# Side-chain changes in a minibinder for a MerR family regulator

The target is a MerR family transcriptional regulator from Actinomycetes.

Target sequence: MLIGELADRAGTTVKAVRYYERRGLLHPRRAANGYRHYDESAVGRVGNIRLLLSLGLTTDDVRSFLPCLDLDVAGAILCPASADVITRRLSEVEEKIADLDGVRQRLLAALKDTQATPATRS

Starting binder sequence: NSKGLTKKERKRLRLLREVYILRKERVEEILKKDPGHKHAKMYREWIKANAKKAKEIKEFLAQ

Here is the predicted structure of the unmutated complex.
Amino acid sequence: MLIGELADRAGTTVKAVRYYERRGLLHPRRAANGYRHYDESAVGRVGNIRLLLSLGLTTDDVRSFLPCLDLDVAGAILCPASADVITRRLSEVEEKIADLDGVRQRLLAALKDTQATPATRS
Amino acid sequence: NSKGLTKKERKRLRLLREVYILRKERVEEILKKDPGHKHAKMYREWIKANAKKAKEIKEFLAQ
Repeated sequence: MLIGELADRAGTTVKAVRYYERRGLLHPRRAANGYRHYDESAVGRVGNIRLLLSLGLTTDDVRSFLPCLDLDVAGAILCPASADVITRRLSEVEEKIADLDGVRQRLLAALKDTQATPATRS
Repeated sequence: NSKGLTKKERKRLRLLREVYILRKERVEEILKKDPGHKHAKMYREWIKANAKKAKEIKEFLAQ
């Protein structure tokens, strides 16, 4: 298939597909006529790239386990080469959750303190 | 041995081990549902690789 069909089927834009190619995440084949040609596996590969980027991985992260991207659904997440990157990202997210929980606790405490001092206004 | 690790480094290794275990279990589930999966040979190697890494981390942390 040509790049326009690939972008459409993967739910993205030609610009995004070209960006993935520039970052080394996608490699089209040249057909006998010289045009870039993508097979059916490319739809899944672009889908995997989009999913991983949506989870906060960088294009450099995704490139570090490139062979896993040609696998079936979730293959990129399940292959051994992605474990370190997934774990790093999970740890980063856990730190953000702890920070936000800290803010939540401070807001709850402020509400309780407001309730504790209404009698001191004269 | 693991005696030289900070608390944060030890926590990171425990998380990494858990990730290897979850991935091994998920690949096993895929093969159980579809023993003739087109990638089945590679997935069996992944099961072995994830298990080996999880065991290595466990043994390192026990030292």

All structures and binding effects described here are computed predictions, not measurements.

## 1. Arg12→Val

Binder Arg12, in helix 1, rests against target Arg88. Between Arg12→Val and the starting design, the predicted advantage goes to the starting design, which remains the current lead. The variant cannot be placed reliably on the target. Valine may be too short to replace arginine's long aliphatic stem.

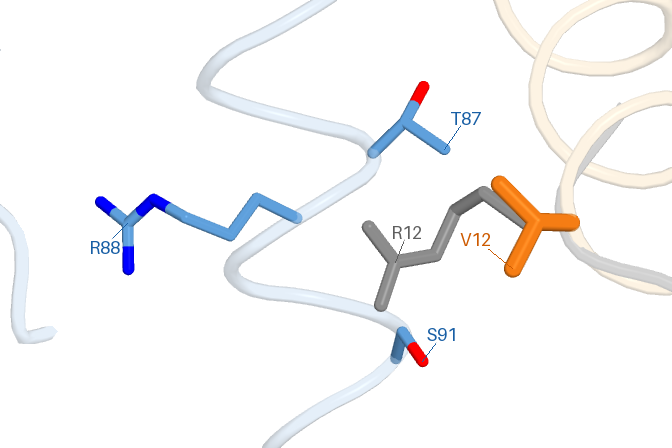
Arg12→Val, laid onto the earlier pose, with the old side chain gray, the new one orange and target Thr87, Arg88 and Ser91 blue. The close-ups each come from a single predicted structure, whose polar contacts are dashed; the text counts only contacts that most of the models share.

## 2. Leu16→Asn

Binder Leu16, in helix 1, touches target Ala83 and Thr87. Leu16→Asn is predicted to leave the interaction essentially unchanged and is not kept. Asparagine loses Ala83 but stays against Thr87 and hydrogen-bonds to it, which may offset the loss.

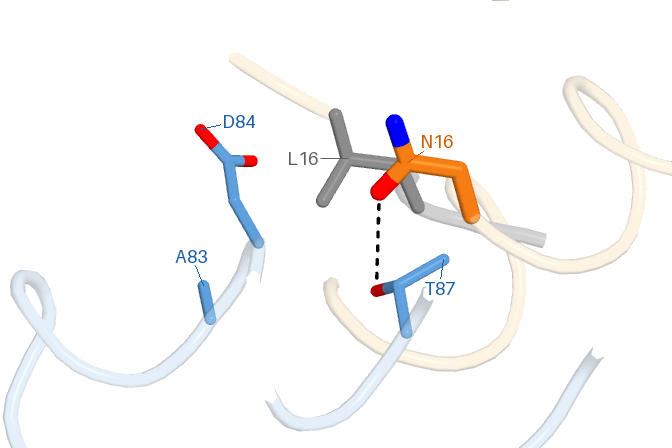
Leu16→Asn beside target Ala83, Asp84 and Thr87.

## 3. Met42→Ser

Binder Met42, in helix 2, lies against target Leu71. Modelled with the target, the Met42→Ser variant appears to be a weaker binder. No dependable pose emerges, but a small, polar serine probably cannot cover the leucine as methionine does.

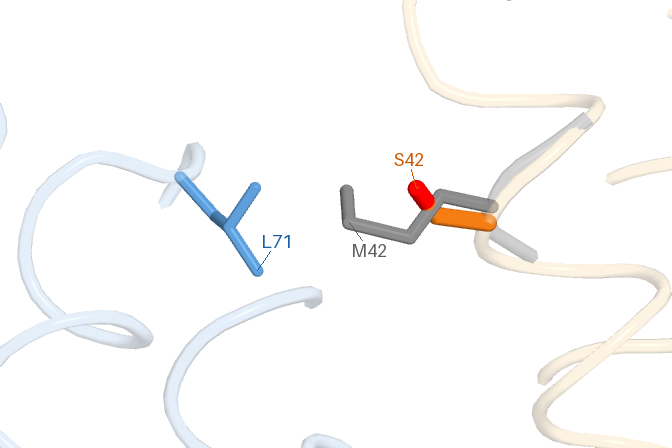
Met42→Ser beside target Leu71.

## 4. Leu16→Val

This change shortens binder Leu16, which meets target Ala83 and Thr87. In predicted binding, Leu16→Val and the current lead roughly tie, so leucine stays.

Valine retains only Thr87. Binder Leu15 loses target Thr87 and binder Arg23 loses its hydrogen bond to target Ser82, but a new salt bridge from binder Arg12 to target Glu95 may compensate.

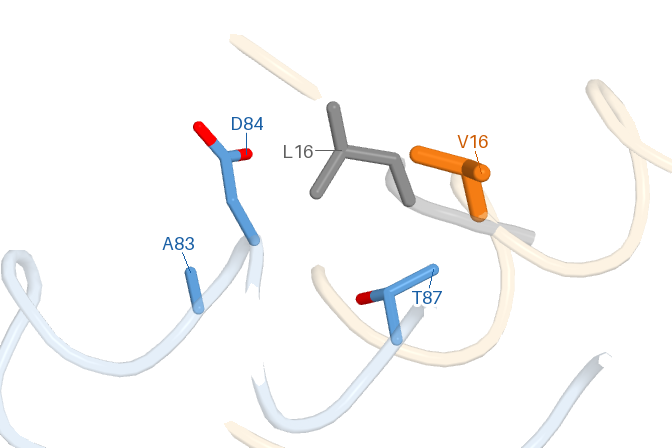
Leu16→Val with target Ala83, Asp84 and Thr87.

## 5. Asn50→Gln

Binder Asn50, in helix 2, only grazes target Leu78 and Pro80. Asn50→Gln is predicted to strengthen the interaction, and the variant becomes the current lead. Glutamine settles against Pro80, probably because its extra methylene supplies the reach that asparagine lacks.

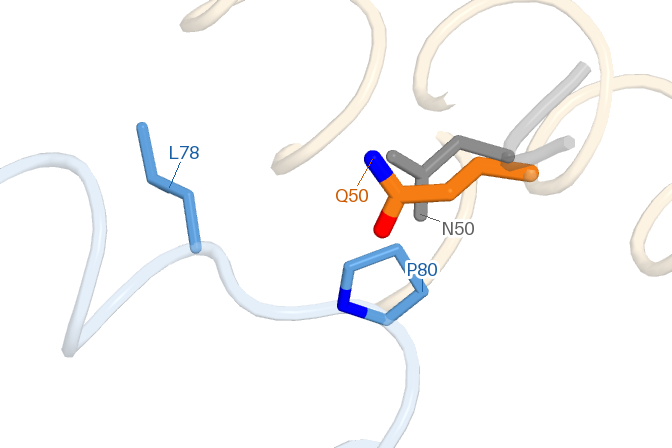
Asn50→Gln beside target Leu78 and Pro80.

## 6. Arg23→Met

Binder Arg23, in helix 1, hydrogen-bonds to target Ser82 and the backbone of target Leu78 and Cys79, while touching Leu78 and Ala83. In the modelled complex, the Arg23→Met variant seems to bind more weakly than the current lead.

The binder adopts a different pose, with methionine against target Asn48, Leu51, Leu52 and Leu69. This suggests that the current lead relies on arginine's hydrogen bonds to hold its position.

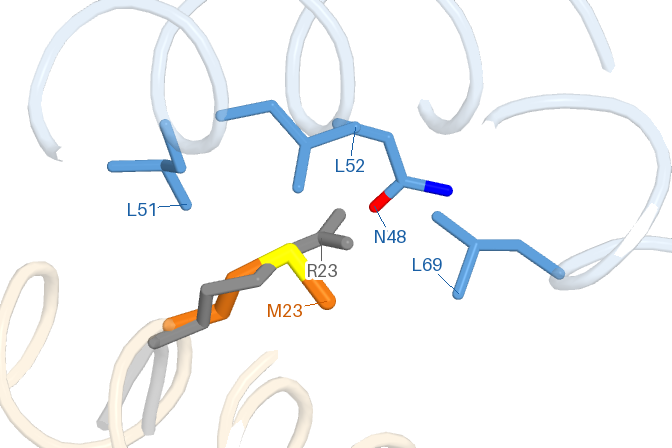
Arg23→Met, with the old binder laid onto the new pose, beside target Asn48, Leu51, Leu52 and Leu69.

## 7. Arg23→Ile

Isoleucine replaces binder Arg23, which contacts target Leu78, Cys79, Ser82 and Ala83. Between Arg23→Ile and the current lead, the lead has a large predicted advantage. The variant's placement is uncertain. Isoleucine's side chain cannot form hydrogen bonds and, being shorter and branched near the backbone, may also miss arginine's packing partners.

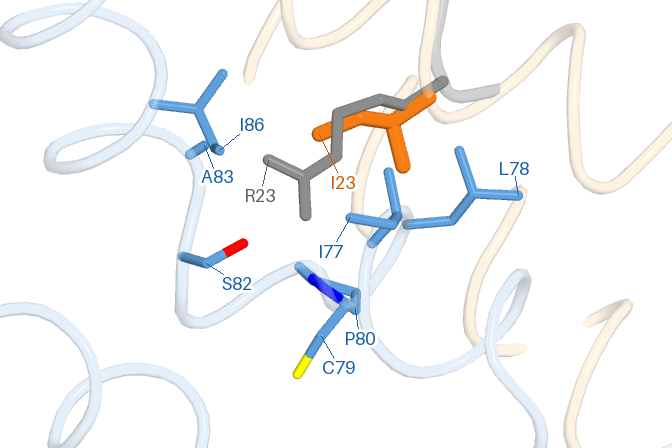
Arg23→Ile, laid onto the earlier pose, near target Leu78, Cys79, Ser82 and Ala83.

## 8. Leu15→Tyr

Binder Leu15, in helix 1, nestles among target Thr87, Leu90 and Ser91. Leu15→Tyr is expected to weaken the interaction greatly. No well-defined complex results. A bulky ring with a polar tip plausibly fits poorly where leucine sits against the target helix.

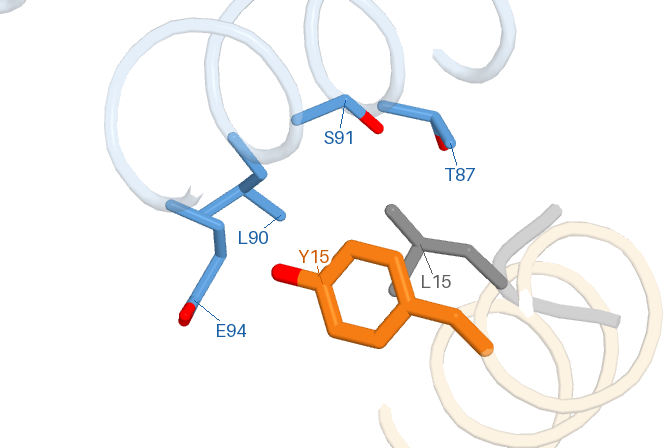
Leu15→Tyr with target Thr87, Leu90, Ser91 and Glu94.

## 9. Lys8→Leu

Binder Lys8, in helix 1, forms a salt bridge with target Glu95. As modelled, the Lys8→Leu variant looks like a far weaker binder. It has no reliable pose. Leucine cannot pair with a carboxylate, so the charge pair probably helps secure this end of the interface.

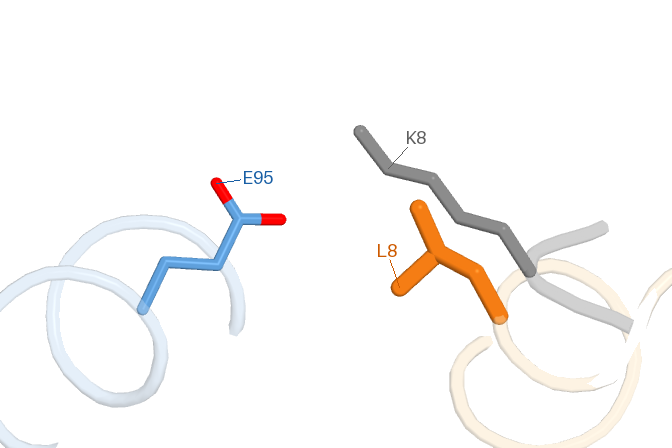
Lys8→Leu beside target Glu95.

## 10. Arg23→Val

Valine replaces binder Arg23 opposite target Leu78, Cys79, Ser82 and Ala83. When Arg23→Val is set against the current lead, predicted binding heavily favors the lead. The variant's contacts cannot be assigned with confidence. Like isoleucine, valine probably sacrifices reach as well as hydrogen bonding.

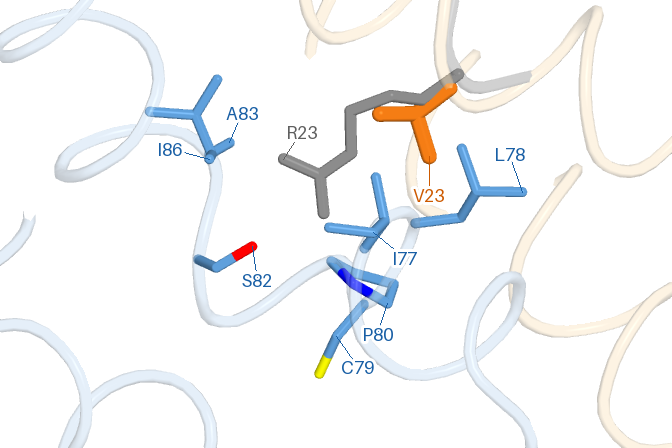
Arg23→Val, laid onto the earlier pose, near target Leu78, Cys79, Ser82 and Ala83.

## 11. Ala49→Phe

Binder Ala49, in helix 2, makes no consistent target contact in the current lead. Ala49→Phe strengthens the computed interaction and is carried forward alongside binder Gln50. Phenylalanine lies against target Pro80. Aromatic rings often pair well with proline, and the added nonpolar contact likely explains the gain.

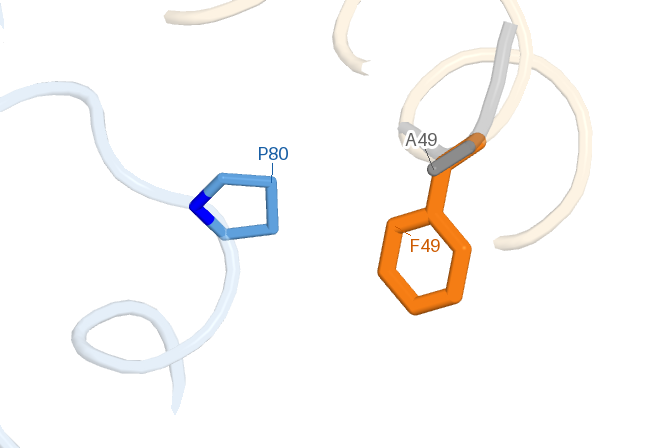
Ala49→Phe beside target Pro80.

## 12. Leu16→Lys

This change puts a positive charge in place of binder Leu16, which touches target Ala83 and Thr87. Modelled with the target, the Leu16→Lys variant appears to bind less well than the current lead.

Lysine keeps Thr87 and forms a salt bridge with target Asp84, but it loses Ala83, and binder Gln50 loses target Pro80. The new charge pair apparently does not repay the lost packing.

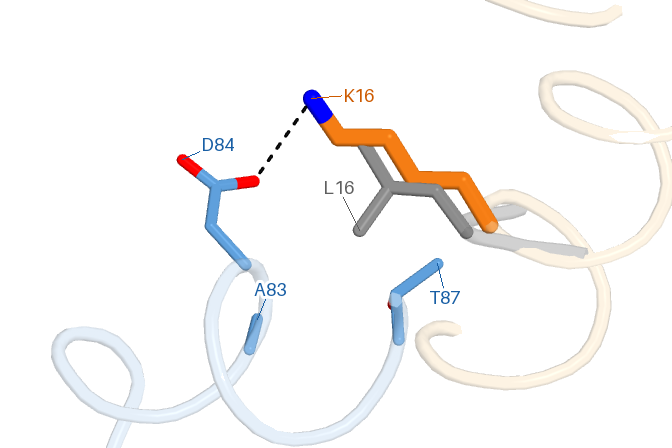
Leu16→Lys with target Ala83, Asp84 and Thr87.

## 13. Met42→Asp

Aspartate replaces binder Met42, the neighbor of target Leu71. Between Met42→Asp and the current lead, the predicted advantage lies with the lead.

Aspartate makes no lasting target contact, and binder Leu15 loses target Glu94. Hydrogen bonds appear from binder His37 to target Asp72 and from binder Arg23 to the target Leu78 backbone. Together with the serine result, this suggests that Leu71 needs a longer, nonpolar partner.

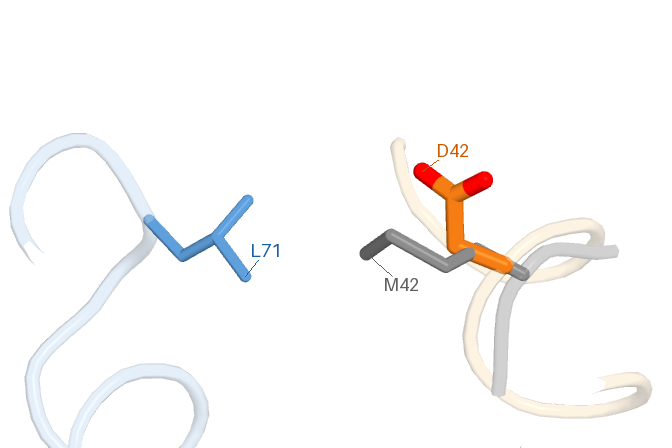
Met42→Asp beside target Leu71.

## 14. Leu16→Met

Methionine replaces binder Leu16 against target Ala83 and Thr87. Leu16→Met is predicted to weaken the interaction.

Methionine holds only Thr87, although binder Arg12 now also touches that residue and binder Arg23 hydrogen-bonds to the target Leu78 backbone. Losing Ala83 is not a full explanation, since asparagine and valine lose it at no evident cost in an earlier lead. Long, flexible chains such as methionine and lysine may suit the site less well.

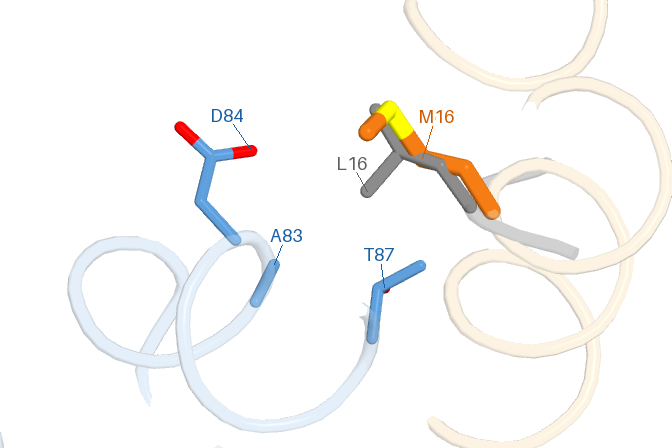
Leu16→Met with target Ala83, Asp84 and Thr87.

## 15. Tyr20→Val

Binder Tyr20, in helix 1, covers target Ala83. The modelled Tyr20→Val variant seems to be a much weaker binder. No trustworthy pose is found. Because alanine protrudes so little, a large side chain may be needed to close the gap from this position.

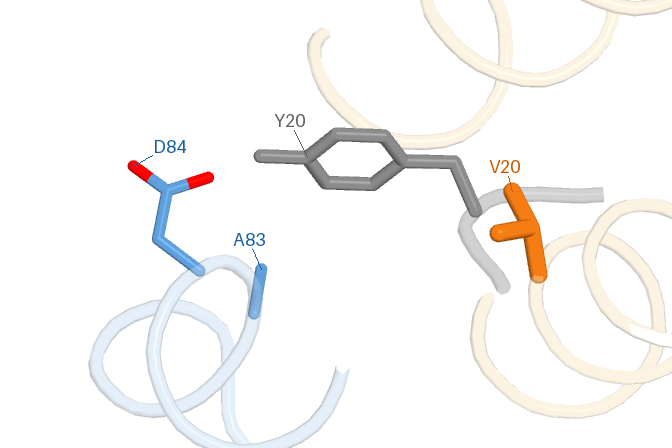
Tyr20→Val beside target Ala83 and Asp84.

## 16. Phe49→Trp

This change enlarges binder Phe49, which rests on target Pro80. In computed binding, the comparison of Phe49→Trp with the current lead favors the lead.

Tryptophan still touches Pro80, while a hydrogen bond from binder Arg23 moves from the backbone of target Ile77 to that of Leu78. These contacts do not clearly explain the loss.

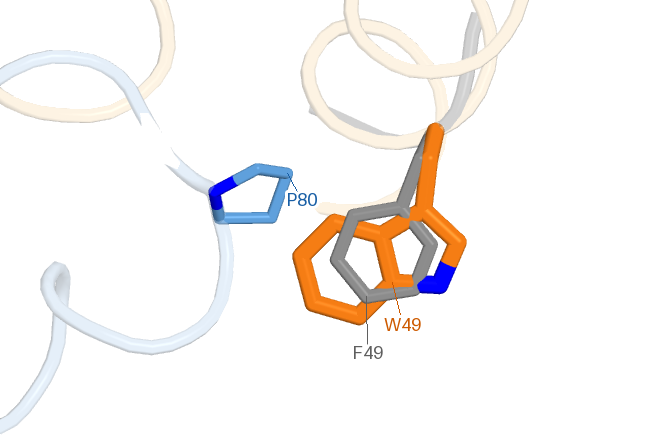
Phe49→Trp beside target Pro80.

## 17. Leu15→Arg

In the current lead, binder Leu15 contacts target Thr87, Leu90, Ser91 and Glu94. Leu15→Arg sharply weakens the predicted interaction. The variant finds no convincing pose, despite the nearby glutamate. As with tyrosine, a larger and more polar residue seems ill suited to this patch.

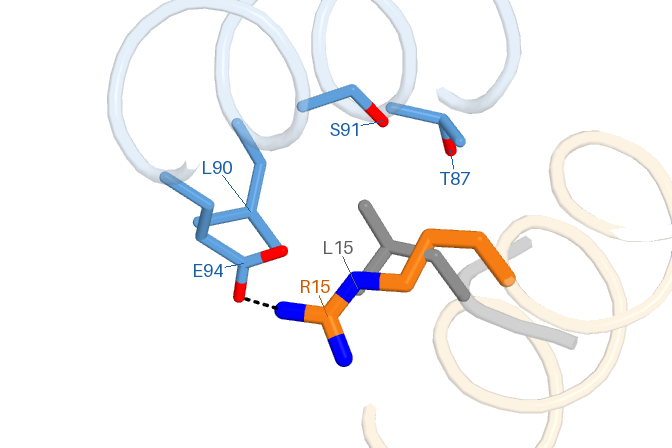
Leu15→Arg with target Thr87, Leu90, Ser91 and Glu94.

## 18. Arg23→Met

Binder Arg23 now hydrogen-bonds to the backbone of target Ile77, Cys79 and Ser82 and to the Ser82 side chain, and it touches target Leu78 and Ala83. Modelled in complex, the Arg23→Met variant appears to be a stronger binder, and it becomes the current lead.

Methionine gives up those hydrogen bonds but keeps both packing contacts, and binder Gln50 gains a hydrogen bond to the target Leu78 backbone. This variant differs from that of trial 6 only by binder Phe49. The ring may steady the pose enough for methionine to pack here, avoiding the cost of partly burying a charge.

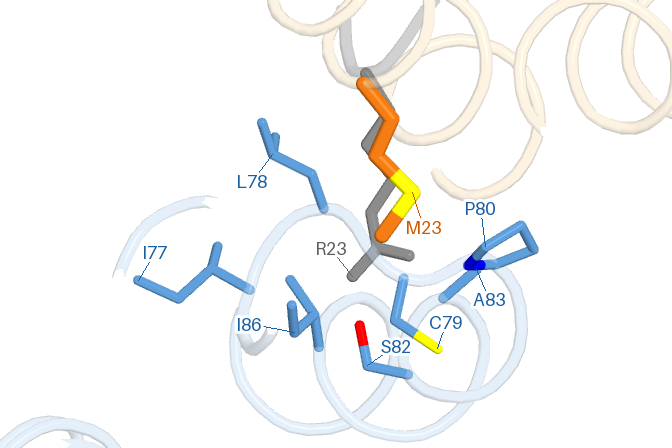
Arg23→Met with target Ile77, Leu78, Cys79, Ser82 and Ala83.

## 19. Trp46→Val

Binder Trp46, in helix 2, spans target Leu71, Gly75, Leu78, Cys79 and Pro80. Between Trp46→Val and the current lead, predicted binding favors the lead by a wide margin. Valine reaches only Pro80, presumably leaving bare much of the surface that the broad indole covers.

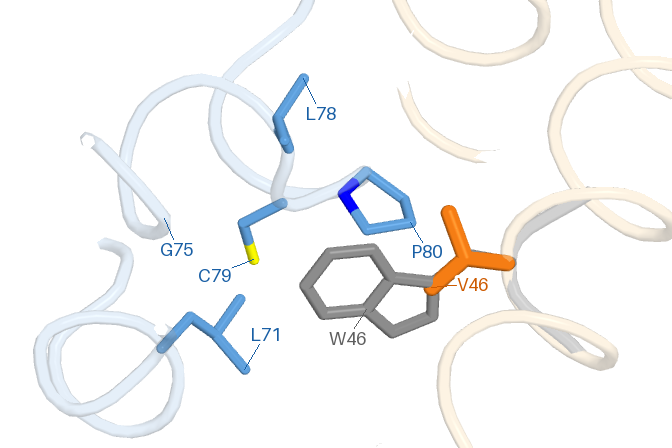
Trp46→Val with target Leu71, Gly75, Leu78, Cys79 and Pro80.

## Final design and the target's preferences

The best design comes from trial 18 and carries Asn50→Gln, Ala49→Phe and Arg23→Met. It is predicted to bind far better than the starting design, and its interface is modelled with confidence.

Final binder sequence: NSKGLTKKERKRLRLLREVYILMKERVEEILKKDPGHKHAKMYREWIKFQAKKAKEIKEFLAQ

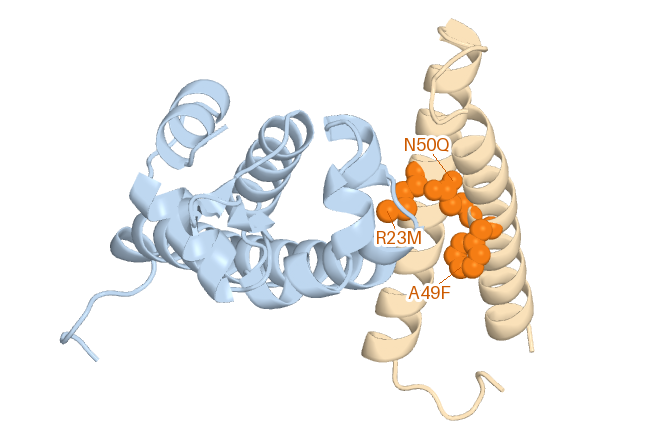
The final complex, with the target pale blue, the binder pale orange and the side chains that differ from the start as orange spheres.

The predictions favor broad, largely nonpolar coverage of the target from Leu71 to Pro80. On binder helix 2, this means a large aromatic at Trp46 and a long hydrophobic chain at Met42. Binder Phe49 and Gln50 add contact with target Pro80, and the glutamine also bonds to the target backbone.

On binder helix 1, they favor a positive Lys8 opposite target Glu95, a long side chain at Arg12, a compact hydrophobe at Leu15 and a large ring at Tyr20. Position 16 tolerates asparagine or valine in the starting design, but nothing tried improves on leucine. Position 23 appears to need a long chain unbranched near the backbone, with methionine surpassing arginine only once Phe49 is present.

Binder changes that the predictions disfavor include leucine at 8, valine at 12, 20 or 46, tyrosine or arginine at 15, lysine or methionine at 16, isoleucine or valine at 23, small polar residues at 42 and tryptophan at 49. Adding a salt bridge or hydrogen bond at the expense of packing brings no predicted gain in these trials.